Scientist: How does a small protein grip a surface where hydrophobic side chains lie among both acids and arginines? That is the problem at this site on a bacterial endoribonuclease L-PSP/chorismate mutase-like domain-containing protein.

The target sequence is: MSASLHGQPVPQGDYIPAKRHGGLIFTSGMTPRRNGKLMFTGPVRADVSVEDYRDAVVLACANALAAARGMLGEGEHIAAILSLTVYFAAEPGFIAHSKLADFASQHLRSELGPEGIGSRAAVGVTTLPGNAPVEIQLIAAI

The starting minibinder, 69 residues long, is: VSLEDLTPEEQKELDQLLQRNWQRSQRRRRQQGGDGDADAAAAEQDPDAPRPGESRIEAFLRRIEERRQ

Predicted complex (target, then binder):
């Protein structure tokens, strides 16, 4: 029984969760879903603590990491996260993108150690699919 | 333990945890004041409460790791 049947992201359209080419793995953008269900909805509010969104950011990040790990063969491990891109659907006036994205980076460090910290972009967008507050994609090296 | 390593039962447990806490958070924002104190007290008594700097997901994964040891 393949481990990819548990906890793996379910595609929400005509794409795959991750693509491996050479020693690199590229993930699709992941929202904070469980078994296809979005667990957090609505934009990141400018008038609340960033801590209110920690779980959403960590779940989206964990989904991206799971998608990358699903491309590994036997005995292989993620050697590094090379690039992390974090998109937020944020209300006007929100300016703490980097603090929110730190929740994803901290999760990657806890999972992979120092090599879980790579280059990063944390940006706002008007909307995200399904009214998600956050979407994360990453590039991993094997 | 990582998210993708959870059994179906553990996945349901996590889903329920996340739904409860998100619903509680949404109620707190709509009902400013005393509800915030009640939510803090409930979190303090919750054995599943995360450590400082830890998400609820990370706390859950830590507990599953402890159960398996």
């Amino acid at each position: 029984m393949s481990a990819s049947l548990h906890g793996q992201p379910v595609p929400q359209g005509d794409y795959i969760p991750a693509k491996r080419h050479g020693g690199l793995i590229f993930t699709s953008g992941m929202t904070p879903r469980r078994n296809g269900k979005l667990m957090f909805t609505g934009p990141v509010r400018a008038d609340v603590s960033v801590e209110d969104y920690r779980d959403a950011v960590v779940l989206a990040c964990a989904n991206a990491l799971a998608a990358a790990r699903g491309m590994l063969g036997e005995g292989e491990h993620i050697a590094a996260i090379l690039s992390l891109t974090v998109y937020f659907a944020a209300e006007p006036g929100f300016i703490a993108h980097s603090k929110l994205a730190d929740f994803a980076s901290q999760h990657l460090r806890s999972e992979l150690g120092p090599e879980g910290i790579g280059s990063r972009a944390a940006v706002g967008v008007t909307t995200l699919p399904g009214n998600a507050p956050v979407e994360i994609q990453l590039i991993a090296a094997i | 333990v990582s998210l993708e390593d959870l059994t179906p039962e553990e996945q349901k447990e996590l889903d329920q945890l996340l739904q409860r806490n998100w619903q509680r958070s949404q109620r707190r924002r709509r009902q400013q004041g005393g509800d915030g104190d009640a939510d803090a007290a409930a979190a303090e008594q919750d054995p599943d409460a995360p450590r400082p700097g830890e998400s609820r997901i990370e706390a859950f994964l830590r507990r599953i790791e402890e159960r398996r040891q």

Colleague: The structures and binding effects here are computed, not measured, and may be mistaken. The binder meets the site with its N-terminal loop, helix 1, and the start of helix 3 with the loop before it. Each round alters the parent, meaning the best design so far. Residues are the binder's unless I assign them to the target.

Scientist: Can you tell me whether D15Q damages the interface?

Colleague: No, binding is predicted to hold. In helix 1, D15 forms a salt bridge with target R34. Glutamine gives up the charge but still lies against that arginine and reaches target M39, while L3 also gains contact with target R34. These gains may offset the loss. The parent stays.

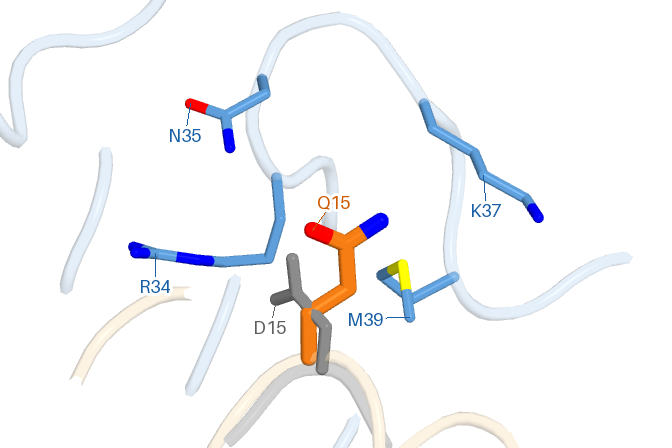
D15Q near target R34 and M39, with the old side chain gray, the new one orange and target residues blue. These views use one predicted model apiece and draw its polar contacts as dashes; only those that persist from model to model count as bonds in the text.

Scientist: If W22D/S55R were built, would it beat the parent?

Colleague: Probably not; it is predicted to fall far short. W22 in helix 1 normally rests on target F40, and loop residue S55 on target R54 and V58. The variant has no reliable bound arrangement. Losing an aromatic contact or crowding the serine's place could each be responsible.

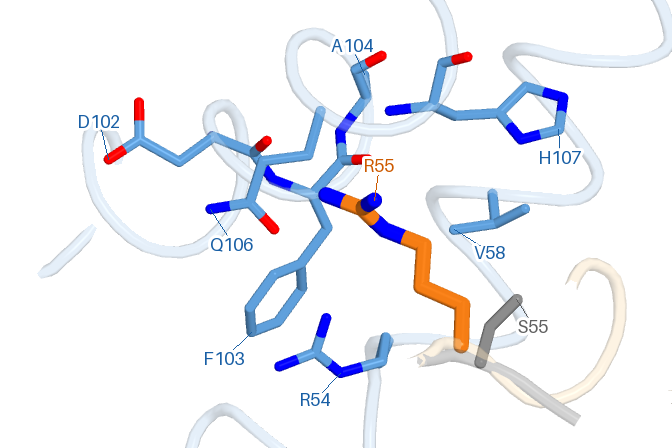
S55R near target R54, V58 and H107, with the variant laid onto the parent's pose.

Scientist: Before I order E4R/S55N, does it hurt binding?

Colleague: Yes, predicted binding suffers badly. In the N-terminal loop, E4 lies against target G7 and A66 and pairs with target R69. An arginine there could repel that partner, but the variant cannot be placed with confidence, and S55N may contribute too.

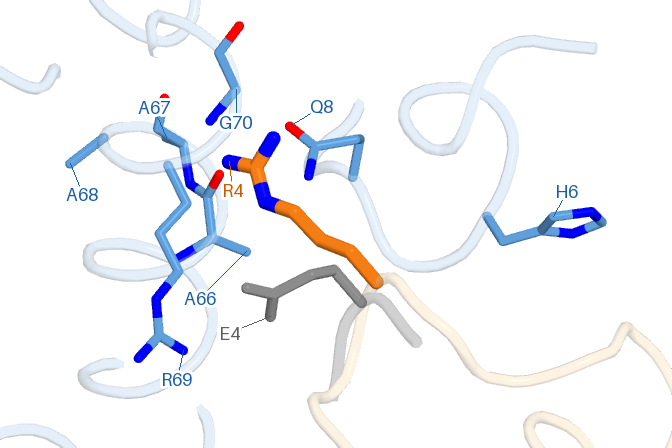
E4R near target A66 and R69, with the variant superimposed on the parent's pose.

Scientist: Does S2G/I57V damage the interface?

Colleague: No, binding is expected to stay about level. Glycine loses the hydrogen bonds from S2 to target R69 and E111, while valine at 57, in helix 3, keeps isoleucine's contacts with target V58 and L59. That hydrophobic patch seems to accept a smaller branched residue. Neither substitution is kept.

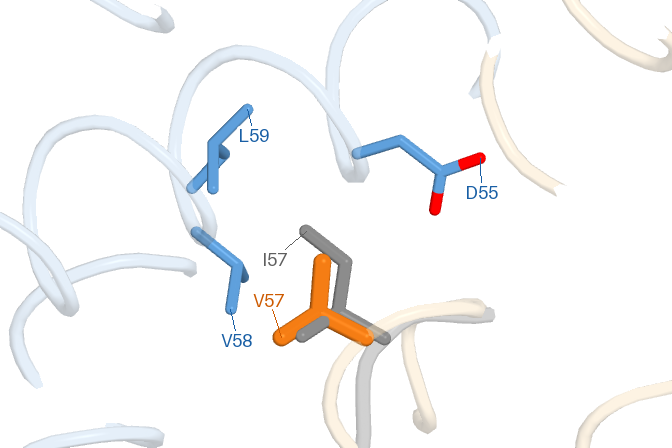
I57V beside target D55, V58 and L59.

Scientist: Would E4K/E54Y bind better than the parent?

Colleague: Probably not; the prediction is much worse, with no dependable pose. Lysine reverses the charge that pairs with target R69, a plausible cause. Loop residue E54 only grazes target R54, but the effect of its tyrosine replacement cannot be separated out.

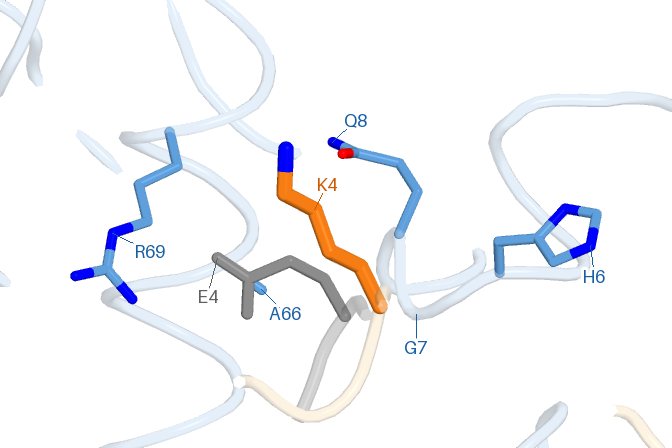
E4K near target H6, A66 and R69.

Scientist: Before L3Y/E4T goes on the order sheet, does it cost any binding?

Colleague: Yes, modelled binding weakens. L3 touches target A62; tyrosine keeps that contact, reaches target L59 and hydrogen-bonds to target R34 and N63. Threonine at 4 keeps target A66 but loses target G7 and the salt bridge to R69. That loss may outweigh the tyrosine's new contacts.

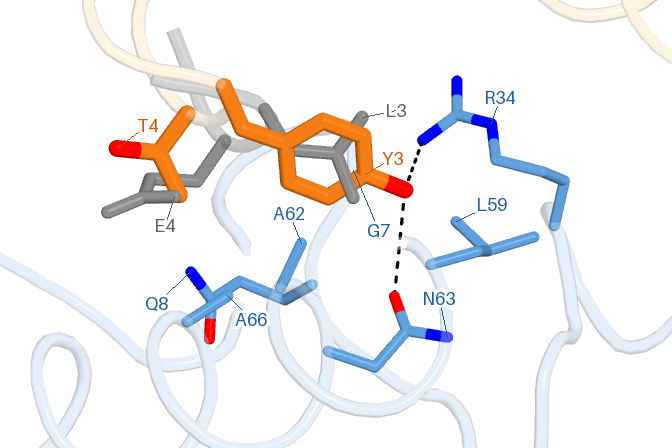
L3Y/E4T among target R34, A62, N63 and A66.

Scientist: Can you say whether Q19W/E54Q harms the interface?

Colleague: Yes, binding is predicted to drop sharply. Q19 in helix 1 lies against target M39, whereas tryptophan finds no stable partner. Position 54 still only brushes target R54. Elsewhere, L3 loses target A62, although D15 gains target M39 and S25 hydrogen-bonds to target D52. These mixed changes do not readily explain so large a drop.

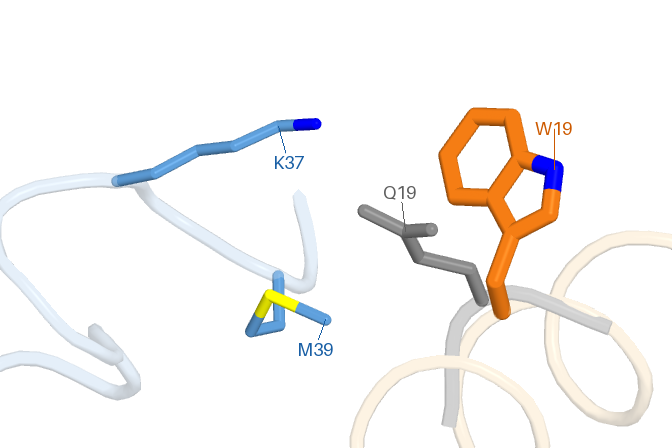
Q19W near target K37 and M39.

Scientist: Assuming Q11S were made, would it beat the parent?

Colleague: Most likely, yes; predicted binding improves. Q11 in helix 1 only skims target H6, G7, R34 and N35. Serine makes a hydrogen bond to target R34, so its short side chain seems to put an acceptor at a useful distance. The I57 backbone also gains a hydrogen bond to target D55, though R29 comes near the like charge of target R45. This becomes the parent.

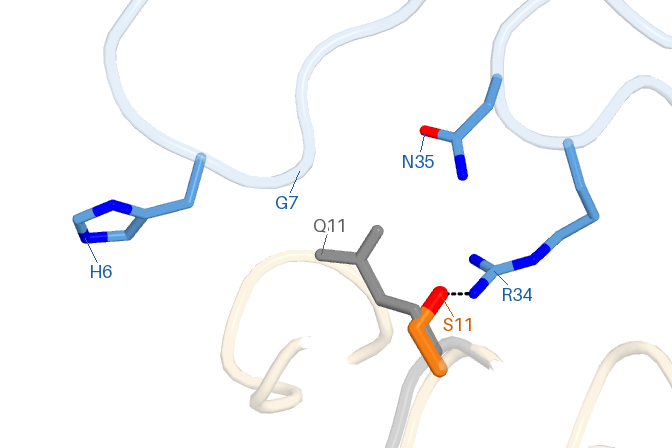
Q11S near target H6, G7, R34 and N35.

Scientist: Before I order E4D, does it hurt?

Colleague: Yes, binding is expected to weaken. Aspartate retains target A66 but loses target G7 and the salt bridge to R69, and S2 loses its hydrogen bonds to target R69 and E111. The charge is unchanged and the side chain is one carbon shorter, which suggests that reach matters here.

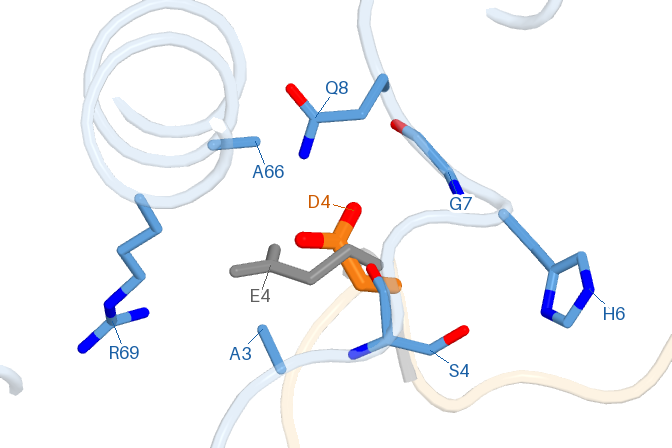
E4D near target G7, A66 and R69.

Scientist: Is L18S/I57M damaging to the interface?

Colleague: Yes, severely, in the prediction. In the parent, L18 in helix 1 leans on target D55, and I57 covers target D55, V58 and L59. The variant yields no trustworthy pose. Serine removes hydrophobic bulk and methionine replaces a branched side chain with a flexible one; either might loosen the fit.

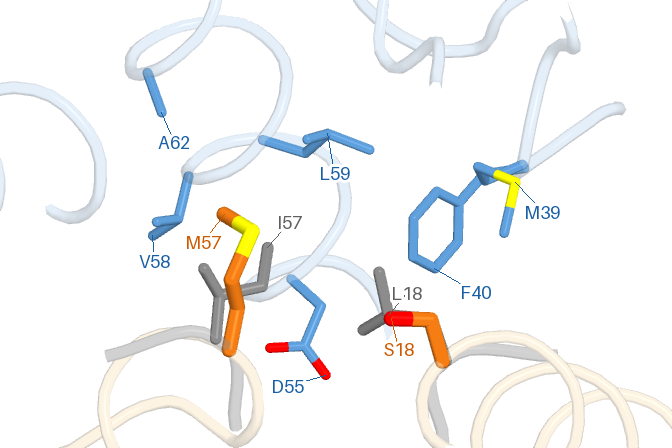
L18S/I57M near target D55, V58 and L59, with the variant laid onto the parent's pose.

Scientist: Would E4K/R56Q outdo the parent?

Colleague: Probably not; its computed binding is far weaker. Lysine touches target H6 and makes no bridge to target R69. S2 loses its hydrogen bonds, and E58 loses target V58. At 56, in helix 3, glutamine preserves arginine's packing and backbone hydrogen bond with target D55. That points toward E4K without isolating it.

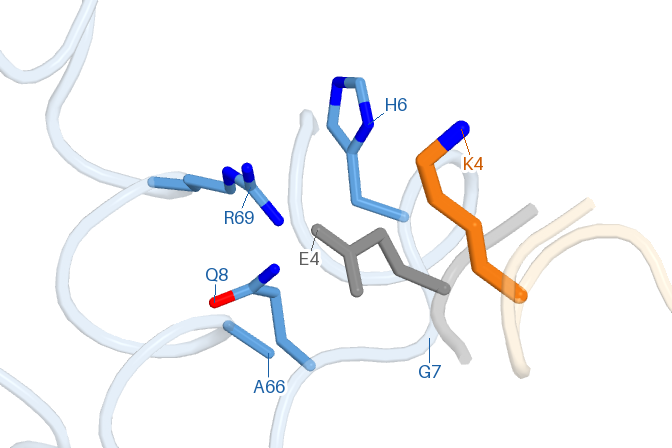
E4K beside target H6, G7 and R69.

Scientist: If I order S11T/E54Q, am I giving up binding?

Colleague: Yes, a great deal, by the prediction. Threonine loses serine's hydrogen bond to target R34, perhaps because its methyl group redirects the hydroxyl, and I57 loses its hold on target D55. Position 54 remains at the edge of target R54. Still, E54Q has now appeared in two poor variants, so it may share the blame.

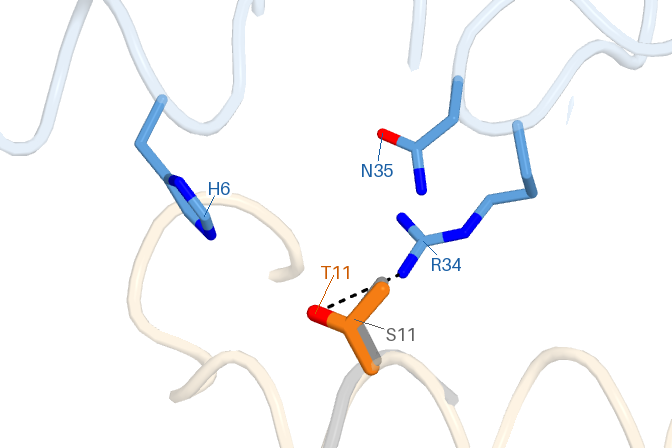
S11T near target H6, R34 and N35.

Scientist: Does S25N/S55L disrupt the interface?

Colleague: Yes, predicted binding is far worse, and the bound arrangement is uncertain. S25 in helix 1 hardly reaches target D52, while S55 sits against target R54 and V58. Arginine, asparagine and leucine at 55 all accompany large losses, hinting at limited room, though each comes with another substitution.

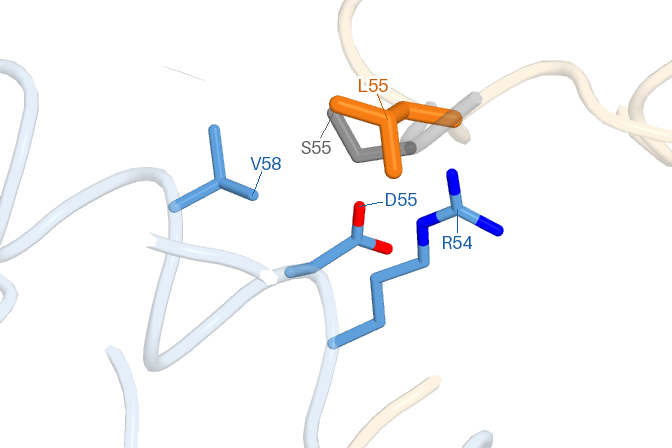
S55L beside target R54, D55 and V58.

Scientist: If L3I/I57V were built, would it beat the parent?

Colleague: Most likely, yes; modelled binding improves. Isoleucine at 3 keeps target A62 and adds target N63, and L14 gains target R34. Valine at 57 keeps target V58 but loses target D55 and L59. I57V was neutral alongside S2G, so L3I may be the helpful part, but neither is tried alone. Both enter the parent.

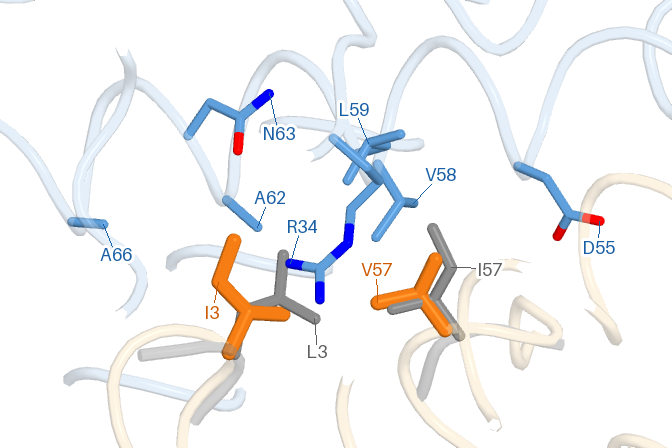
L3I/I57V near target V58, L59, A62 and N63.

Scientist: Before I put S25I/F60T on the order sheet, does it hurt binding?

Colleague: No, it is predicted to help. Isoleucine settles against target D52, which serine scarcely reached; even a charged residue offers carbon atoms to pack against. Position 60 in helix 3 has no lasting target contact either way. W22 gains target Y53 and V57 regains target L59, while S2 loses its bond to target E111. The credit belongs to the pair, and both carry forward.

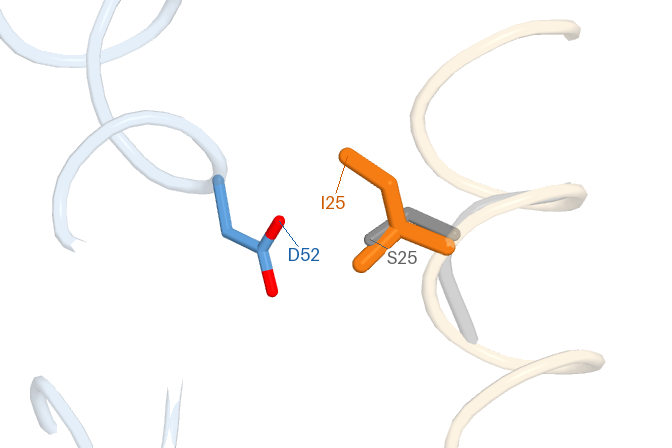
S25I beside target D52.

Scientist: Would D35G damage the interface?

Colleague: No, binding is expected to hold. Neither aspartate nor glycine at this loop position steadily touches the target, which probably explains the indifference. The parent keeps D35.

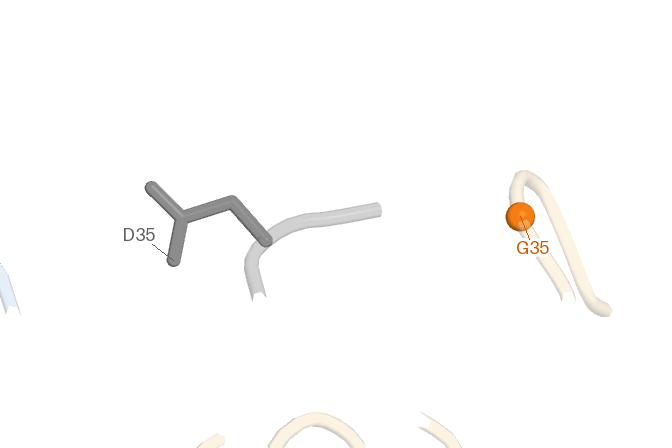
D35G with the old binder laid onto the new pose and no target residue close enough to draw.

Scientist: Would R29K/E54D bind more tightly than the parent?

Colleague: Probably not; it is predicted to fall short. In helix 1, lysine keeps arginine's contacts with target R45 and V48 and its hydrogen bond to target Y53. It avoids the close like-charge approach to target R45 but loses the salt bridge to target D52, which may matter more. D54, like E54, only grazes target R54, though it could contribute.

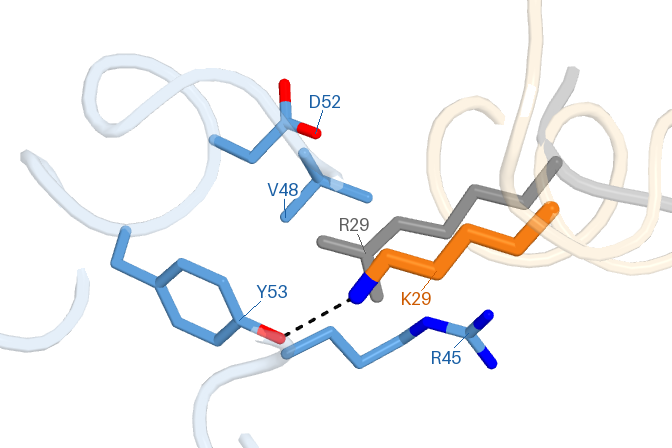
R29K among target R45, V48, D52 and Y53.

Scientist: Before I order G33A/I64V, is there a cost to binding?

Colleague: No, the prediction is essentially neutral. Position 33 is in a loop and 64 in helix 3, and neither has a persistent target contact before or after. The parent is unchanged.

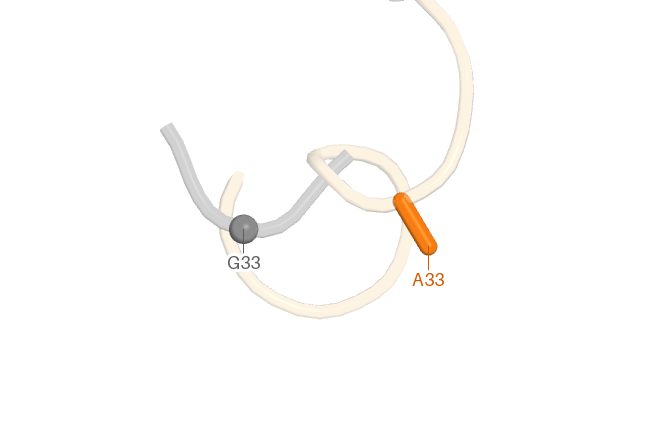
G33A with the old binder superimposed on the new pose and no target residue near enough to show.

Scientist: Which design comes out best overall?

Colleague: The one carrying L3I/Q11S/S25I/I57V/F60T. It is predicted to bind far better than the starting design, with a confidently modelled interface.

Its sequence is: VSIEDLTPEESKELDQLLQRNWQRIQRRRRQQGGDGDADAAAAEQDPDAPRPGESRVEATLRRIEERRQ

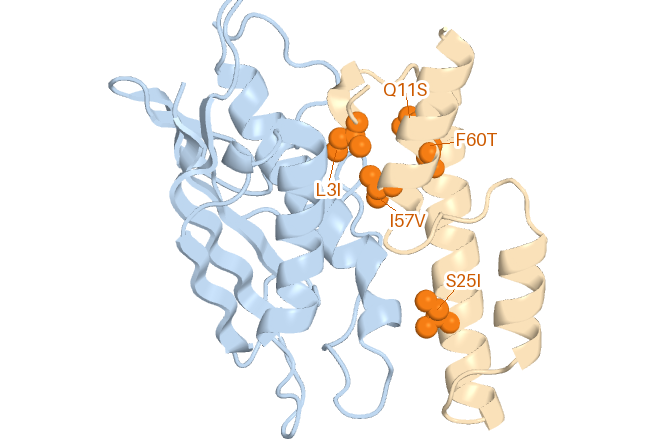
The whole final complex, with the target pale blue, the binder pale orange and side chains that differ from the start as orange spheres.

Scientist: So what does this target want from a binder?

Colleague: In the N-terminal loop, the predictions favor glutamate at 4, with the charge and length to reach target R69, beside isoleucine at 3 against target A62 and N63. Along helix 1, they favor serine at 11 to hydrogen-bond with target R34, while 15 accepts aspartate or glutamine. The best design also has glutamine at 19 on target M39, an aromatic ring at 22 on target F40 and Y53, and isoleucine at 25 with arginine at 29 around target D52. Leucine at 18 meets target F40 and D55, a small residue at 55 fits against target R54 and V58, and a branched hydrophobic residue at 57 covers target V58 and L59.

The clearest thing to avoid is shortening the acid at 4. Paired substitutions, where blame is less certain, also argue against removing or reversing that charge, enlarging 11, 19 or 55, stripping bulk from 18 or 22, and putting lysine at 29. Keeping E54 is prudent too: it makes little contact, yet every variant that replaces it is predicted to bind worse.